Substitutions in a nanobody against a Spiroplasma thiazole biosynthesis protein

A surface that mixes carboxylates, amides and nonpolar side chains poses a chemical problem: a binder must cover the greasy parts while replacing the hydrogen bonds that polar groups make with water. Here that surface spans helices, a strand and loops of the Spiroplasma 4-methyl-5(B-hydroxyethyl)-thiazole monophosphate biosynthesis protein, possibly a single domain of it.

Target sequence: MANVAVFLANGFEETEMVATVDVIRRAESKFKGSFPIVDLVSITDKIQVIGGHNITINADKTISEINFDNYDCFILPGGVPGVPNLMESEVLMKNLKEQASKDKVMAAICAAPQILGKLGLVDNVEVTHYPGSDEFLDKAVKKPHYRAIADGNIITGCSIGGALHFGLQIVDHFTSTEQMLEIQQSLVLNE

Starting nanobody (VHH, 124 residues): QVQLQESGGGLVQAGGSLRLSCTVSGRISDNRYMGWFRQAAGKGREFVAAMNWRKGSTYHTDSVKGRFTISKDSAKNTMYLQMNSLKPEDTAVYYCAHENGSLFLEISEGYDNWGQGTQVTVSS

Predicted structure:
């Protein structure tokens, strides 16, 4: 059982966000109570967030409207300038660091793992990331050949092509291997 | 770099038990899967079981469910396959393997590091 917050900045990667949330919400639909809250959270003062490819998404809440303590999993989509815009949010960065100290799950995909590096959360942690997007990852154990990887409470994905795998890693973390495999089967990834 | 070495294979009578070991050199990521596969003569590799290394959650193929149990000893960095109620059809070379991050747990293409295998022969 996990409450999930997904943080949207202008310029976020739309496909990475949507694929991840779709997988998690499929898990909730099939296994009621597994993910009772999946909130899209704008880091701006507006509910409308414009992605890097000009797809506008209505968030569920703004960052000023949430209590970070109510979530178990925090998801950072990729995208440029989305990732720089996430990093520039002092509110987001301070709260994520605090929540990581409470053993909450931090999940980041594509260029967004750099955010976890900037927060100092990936020292000696296995991560994947978008090729070349590793500015703050010097102390991480980089595994760029993986589509997604989980190490402790840190879950990372490589890019848009790994977004479904990234979502499945999050489902696997909070459910069972058997339940995750049922979701994977429904996505027709293995056929 | 994970290096894997199986042991514990041998000849056993039908209905008997055997425990395979897979010693792991190197670090397994905490939320990675380790798996057991088997290969009978003239056939491809068949999935047997997998476990998430940190959570300890397990998954077994239907033909061995209730008879085989995957487990680990984290202090020894060793995975086990306890095989009970063995049948002649269980005769194969058994391999342990490290999952490659794809979450394709039931096919060999989901794994990127393999042991050399250990022979299990079940006589009638």
């Amino acid at each position: 059982m996990a409450n999930v917050a997904v943080f949207l900045a202008n310029g976020f990667e739309e496909t990475e966000m949507v694929a991840t949330v779709d997988v998690i919400r499929r898990a909730e639909s099939k296994f009621k109570g597994s993910f009772p809250i999946v909130d899209l959270v704008s880091i701006t003062d507006k509910i409308q967030v414009i992605g890097g490819h000009n797809i506008t998404i209505n968030a569920d809440k703004t960052i000023s409207e949430i209590n970070f303590d109510n979530y178990d999993c925090f998801i950072l989509p990729g995208g440029v300038p989305g990732v720089p815009n996430l990093m520039e949010s002092e509110v987001l960065m301070k709260n994520l660091k605090e929540q990581a100290s409470k053993d909450k799950v931090m999940a980041a995909i594509c260029a967004a793992p750099q955010i976890l590096g900037k927060l100092g959360l990936v020292d000696n942690v296995e991560v994947t990331h978008y090729p070349g997007s590793d500015e703050f990852l010097d102390k991480a154990v980089k595994k760029p050949h993986y589509r997604a990887i989980a190490d402790g409470n840190i879950i990372t994905g490589c890019s848009i092509g790994g977004a479904l795998h990234f979502g499945l890693q999050i489902v696997d973390h909070f459910t069972s291997t058997e339940q995750m495999l049922e979701i994977q089967q429904s996505l027709v990834l293995n056929e | 770099q994970v290096q894997l070495q199986e042991s514990g294979g041998g000849l056993v009578q039908a209905g008997g038990s055997l425990r395979l070991s897979c010693t792991v050199s190197g670090r397994i990521s905490d939320n990675r899967y380790m798996g057991w596969f088997r290969q009978a003569a003239g056939k491809g590799r068949e999935f047997v079981a997998a476990m998430n290394w940190r959570k300890g959650s397990t998954y077994h193929t239907d033909s061995v469910k209730g008879r085989f149990t995957i487990s680990k000893d984290s202090a020894k960095n060793t995975m086990y396959l306890q095989m009970n109620s063995l049948k002649p059809e269980d005769t194969a070379v058994y391999y342990c393997a490290h999952e490659n991050g794809s979450l394709f747990l039931e096919i060999s293409e989901g794994y990127d590091n393999w042991g050399q295998g250990t022979q299990v022969t079940v006589s009638s």

All structures and binding outcomes here are computed estimates, and none has been measured. Numbering runs sequentially along each chain rather than by an antibody scheme. Every substitution is in the nanobody, and each candidate is compared with the working design, the best so far. Initially that is the starting sequence, which has no reliable placement on the target.

1. Problem: What does Ser102→Leu do in CDR3? Solution: It gives a poorer predicted binder. A small hydroxyl side chain becomes a larger nonpolar one, but neither version docks convincingly, so contacts cannot explain the difference.

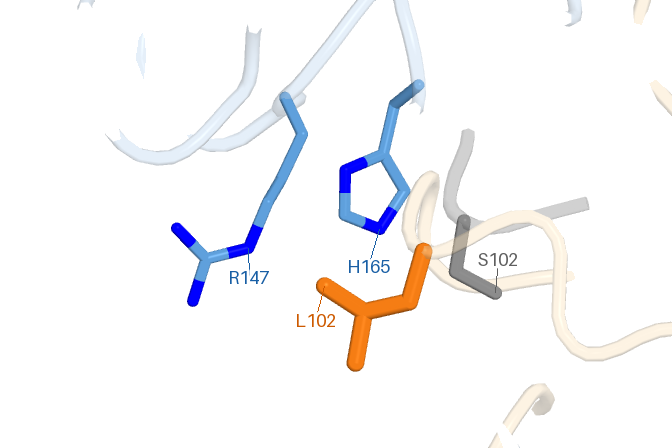
Ser102→Leu is shown with target Arg147 and His165, with the old side chain gray, the new one orange and target residues blue, as in all close-ups. Each close-up shows one of several predicted models, with close polar atoms joined by dashes; the text follows the consensus of the predictions, so the two can differ.

2. Problem: How does Ser102→Lys fare at the same position? Solution: Predicted affinity is lower. With a long, positive side chain the placement is still uncertain, and serine stays.

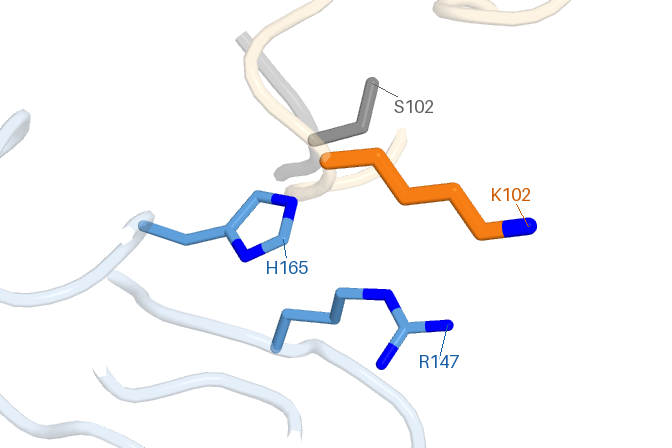
Ser102→Lys is shown with target Arg147 and His165.

3. Problem: What follows from Leu105→Arg in CDR3? Solution: The substitution is predicted to be harmful. It trades a nonpolar group for a charge, but there is no dependable interface to interpret before or after.

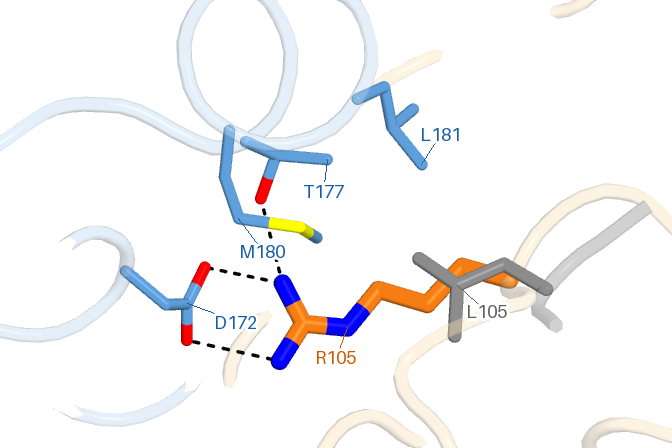
Leu105→Arg is shown with target Asp172, Thr177, Met180 and Leu181.

4. Problem: What about the opposite exchange in CDR1, Arg27→Leu? Solution: This candidate is a poorer predicted binder. Its position on the target is also unresolved, and the starting sequence remains the working design.

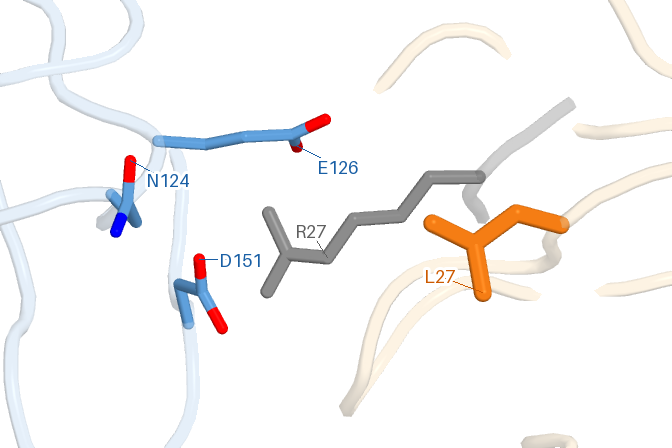
Arg27→Leu is shown with target Asn124, Glu126 and Asp151.

5. Problem: What does Ser29→Asn do in CDR1? Solution: Predicted affinity is much higher, and a credible complex appears. Asn29 hydrogen bonds to target Glu126 and the backbone of Ala150, while resting against Glu126 and Asp151. Its amide reaches farther than a serine hydroxyl, which probably lets it link the target's loop and strand. This candidate becomes the working design.

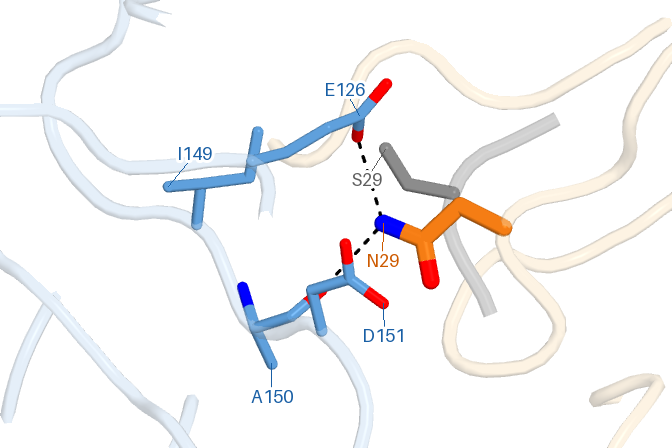
Ser29→Asn is shown with target Glu126, Ile149, Ala150 and Asp151.

6. Problem: How does Gly101→Pro affect CDR3? Solution: It is predicted to be helpful. Glycine offers only a backbone hydrogen bond to target Gln169. Proline keeps that bond and lays its ring against target Tyr146 and Ile149. The added nonpolar contact, and perhaps a stiffer loop, may account for the gain. Pro101 is carried forward.

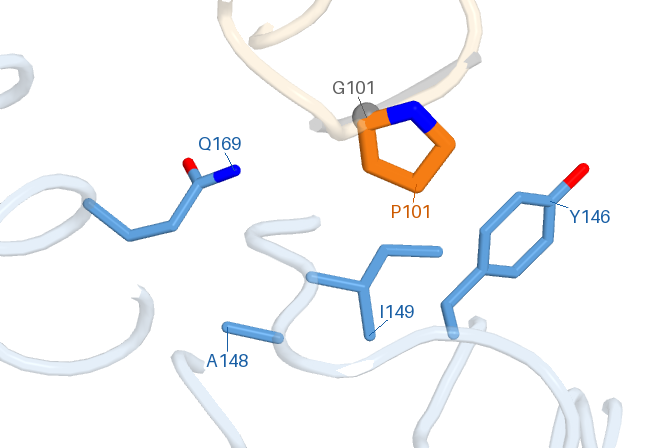
Gly101→Pro is shown with target Tyr146, Ala148, Ile149 and Gln169.

7. Problem: What happens with Arg27→Trp and Asn29→Ala in CDR1, plus Ile107→Lys in CDR3? Solution: The candidate is a much poorer predicted binder and no longer docks reliably. In the working design, Arg27 forms a salt bridge with target Asp151, Asn29 bonds to Glu126 and Ala150, and Ile107 only grazes Glu191. Removing the two polar CDR1 side chains is a plausible cause, but the three effects cannot be separated.

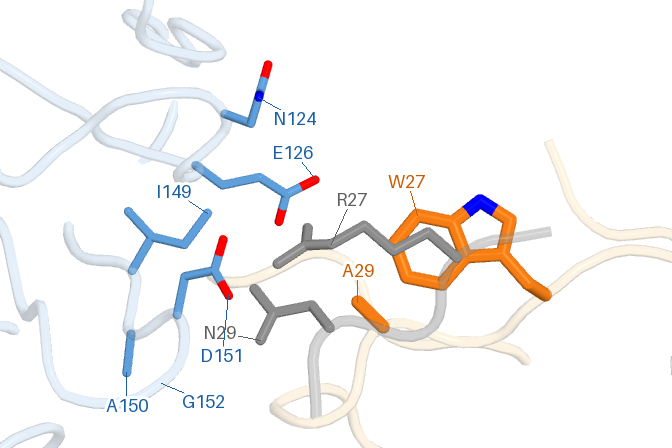
Asn29→Ala and Arg27→Trp are shown with target Asn124, Glu126, Ile149, Ala150, Asp151 and Gly152.

8. Problem: How do Tyr33→Asn in CDR1, Tyr59→Arg in CDR2 and Phe104→Ser in CDR3 act together? Solution: Predicted affinity is far lower, and the placement becomes uncertain. Three aromatic rings go at once. Tyr33 packs against and hydrogen bonds to target Asp172 and Thr177, Tyr59 covers Thr177 and Leu181, and Phe104 lies against Gln184, Leu189 and Glu191. This candidate cannot tell us which loss matters most.

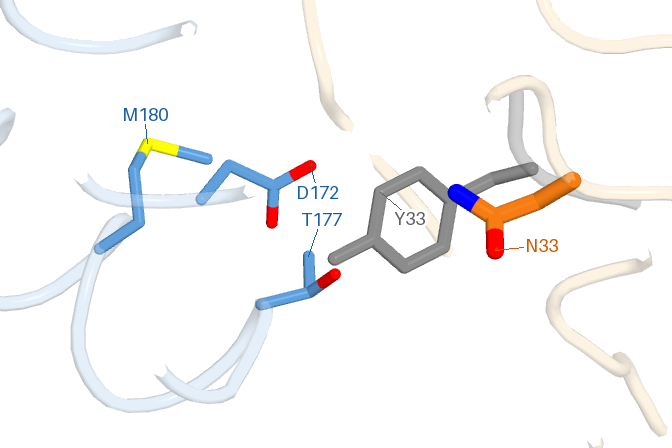
Tyr33→Asn is shown with target Asp172, Thr177 and Met180.

9. Problem: What is the effect of Asn100→Thr in CDR3? Solution: It is predicted to be harmful. Both the amide and the branched threonine merely brush target Tyr146, so the contacts offer no explanation.

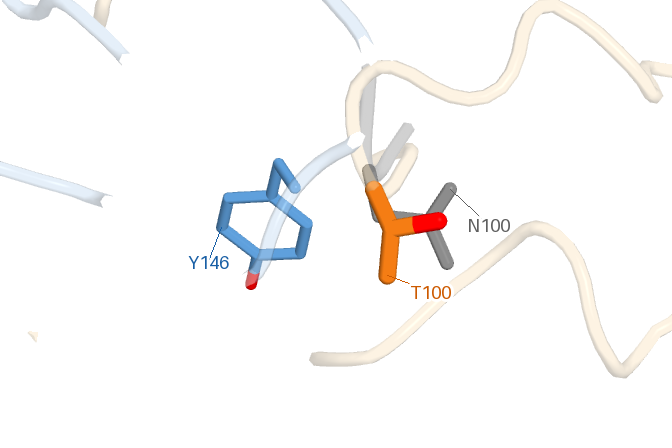
Asn100→Thr is shown with target Tyr146.

10. Problem: And Asn100→Phe? Solution: This is a far poorer predicted binder. Phenylalanine packs against target Tyr146 where asparagine only skims it, so extra contact need not mean improvement. Since threonine also loses ground, asparagine may help shape CDR3, though the contacts do not show this. Asn100 stays.

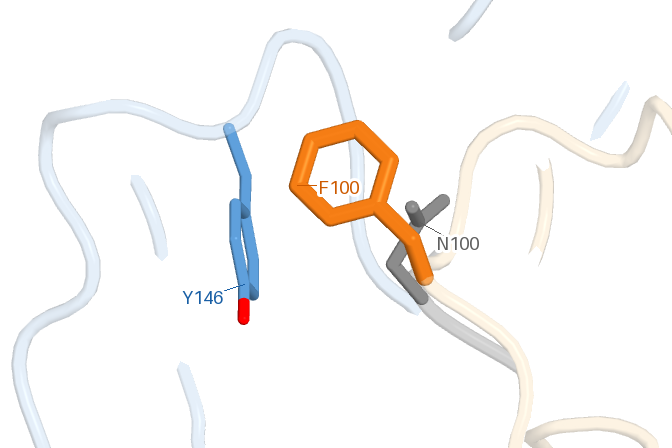
Asn100→Phe is shown with target Tyr146.

11. Problem: What comes of combining Asn31→Asp in CDR1, Tyr59→Thr in CDR2 and Phe104→Asn in CDR3? Solution: Predicted affinity is higher. Asp31 keeps asparagine's packing on target Ala150 and Asp151 and its hydrogen bond to the Gly152 backbone, although it brings a negative charge close to Asp151. Thr59 still covers target Thr177 and Leu181, while Asn104 largely gives up phenylalanine's contacts, only grazing Gln184 and Glu191. Elsewhere, binder Ile28 now meets target Glu126, and the backbone of binder Ser57 bonds to target Thr177. The nanobody may be seated more favorably, but no single substitution can take the credit. All three enter the working design.

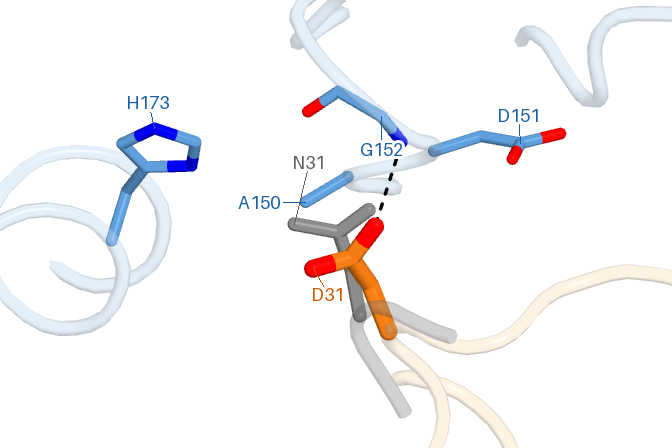
Asn31→Asp is shown with target Ala150, Asp151, Gly152 and His173.

12. Problem: What does the reversion Pro101→Gly do in this setting? Solution: It is predicted to be very harmful. The backbone bond to target Gln169 survives, but the ring's packing on Tyr146 and Ile149 disappears. Binder Ile28 also leaves target Glu126, and binder Ser57 loses backbone hydrogen bonds with target Thr177. Binder Arg27 gains a salt bridge to target Asp151, and binder Arg32 bonds to and packs against target Tyr146, without making up the loss. Proline seems to position the wider interface, and it stays.

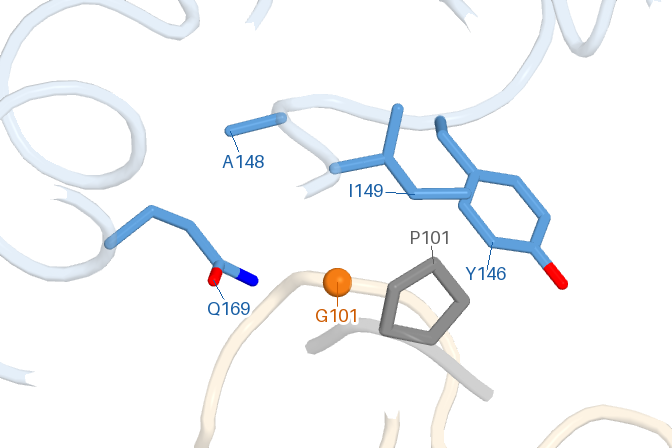
Pro101→Gly is shown with target Tyr146, Ala148, Ile149 and Gln169.

13. Problem: How does Tyr33→Arg fare in CDR1? Solution: Predicted affinity is much lower, with no trustworthy complex. Arginine could in principle pair with target Asp172, but a flexible cation apparently cannot replace tyrosine's packing and hydrogen bonding at Asp172 and Thr177.

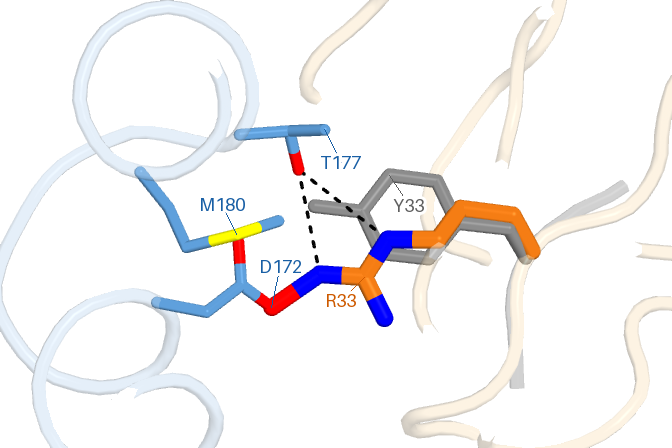
Tyr33→Arg is shown with target Asp172, Thr177 and Met180.

14. Problem: What about Tyr33→His? Solution: The candidate is a poorer predicted binder. Histidine keeps the hydrogen bond and packing with target Thr177 but loses both with Asp172, and binder Ile28 and Asn29 stop packing on target Glu126. The smaller aromatic ring seems to do only part of tyrosine's job.

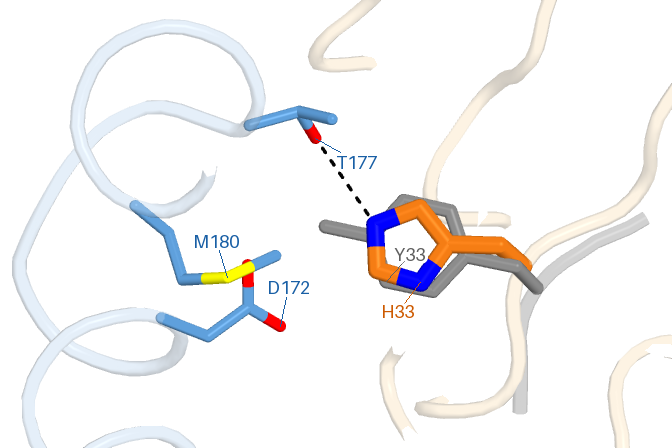
Tyr33→His is shown with target Asp172, Thr177 and Met180.

15. Problem: What results from Tyr33→Thr in CDR1, Thr59→Ser in CDR2 and Asn104→His in CDR3? Solution: The set is predicted to be very harmful, and the docking turns unreliable. It replaces tyrosine's ring at target Asp172 and Thr177, trims a methyl group from the residue covering Thr177 and Leu181, and alters a marginal contact with Gln184 and Glu191. Given the single substitutions at position 33, losing tyrosine is a likely contributor, though it is not isolated here.

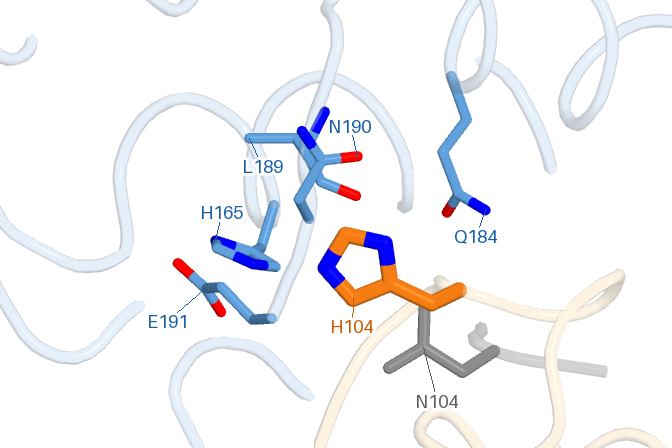
Asn104→His is shown with target His165, Gln184, Leu189, Asn190 and Glu191.

16. Problem: What does Tyr33→Asp do? Solution: It yields a much poorer predicted binder with no settled placement. Aspartate is probably too short to span target Asp172 and Thr177, and Asp172 may repel it. With both charges faring badly, a neutral ring carrying a hydrogen-bonding group appears to suit this spot.

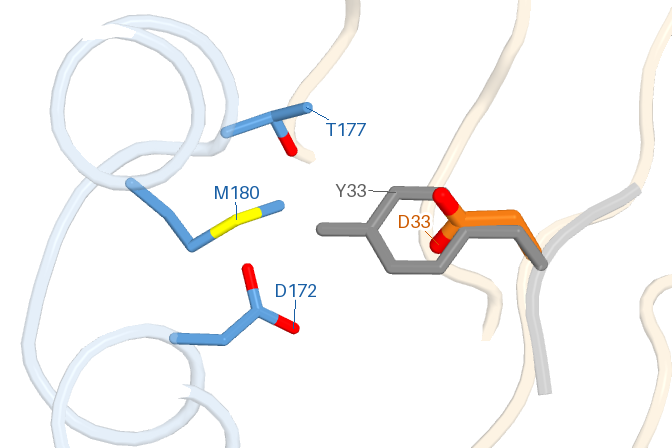
Tyr33→Asp, laid onto the working design's pose, is shown with target Asp172, Thr177 and Met180.

The best design overall is candidate 11, which carries Ser29→Asn, Asn31→Asp, Tyr59→Thr, Gly101→Pro and Phe104→Asn. It is a far better predicted binder than the start, and its interface is modelled with confidence.

Final sequence: QVQLQESGGGLVQAGGSLRLSCTVSGRINDDRYMGWFRQAAGKGREFVAAMNWRKGSTTHTDSVKGRFTISKDSAKNTMYLQMNSLKPEDTAVYYCAHENPSLNLEISEGYDNWGQGTQVTVSS

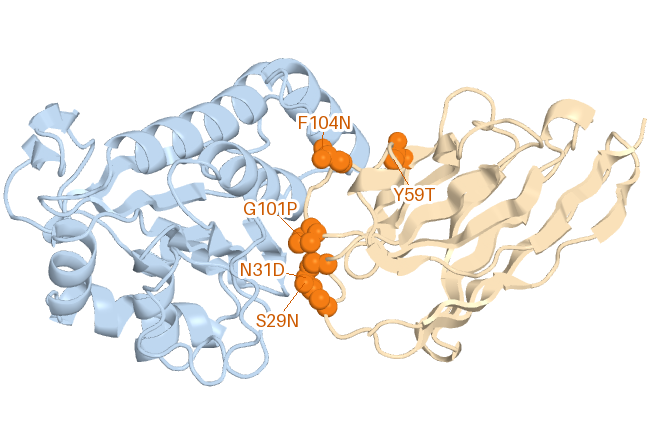
The whole final complex is shown with the target pale blue, the binder pale orange and the side chains that differ from the start as orange spheres.

What does this target want from a binder? The predictions most clearly favor three side chains: an amide at binder position 29 to link target Glu126 and Ala150, tyrosine at 33 to span Asp172 and Thr177, and proline at 101 to pack against Tyr146 and Ile149. They also prefer asparagine at 100 to threonine or phenylalanine.

Other modelled contacts support these, though their individual worth is not established. Binder Arg32 and Lys55 form salt bridges with target Glu126 and Asp172, respectively. Binder Ser57 hydrogen bonds to target Thr177, and binder Asp112 to target Tyr146. On the helices, binder Leu103 packs against target Leu168, Gln169, Asp172 and Met180, while binder Leu105 and Thr59 cover target Leu181. Aromatic rings at 59 and 104 appear dispensable, at least alongside Asp31.

The predictions argue against a charged or smaller residue at 33, glycine at 101, and stripping the polar side chains from 27 and 29 together. They also caution against judging a substitution by one added contact or an inviting opposite charge.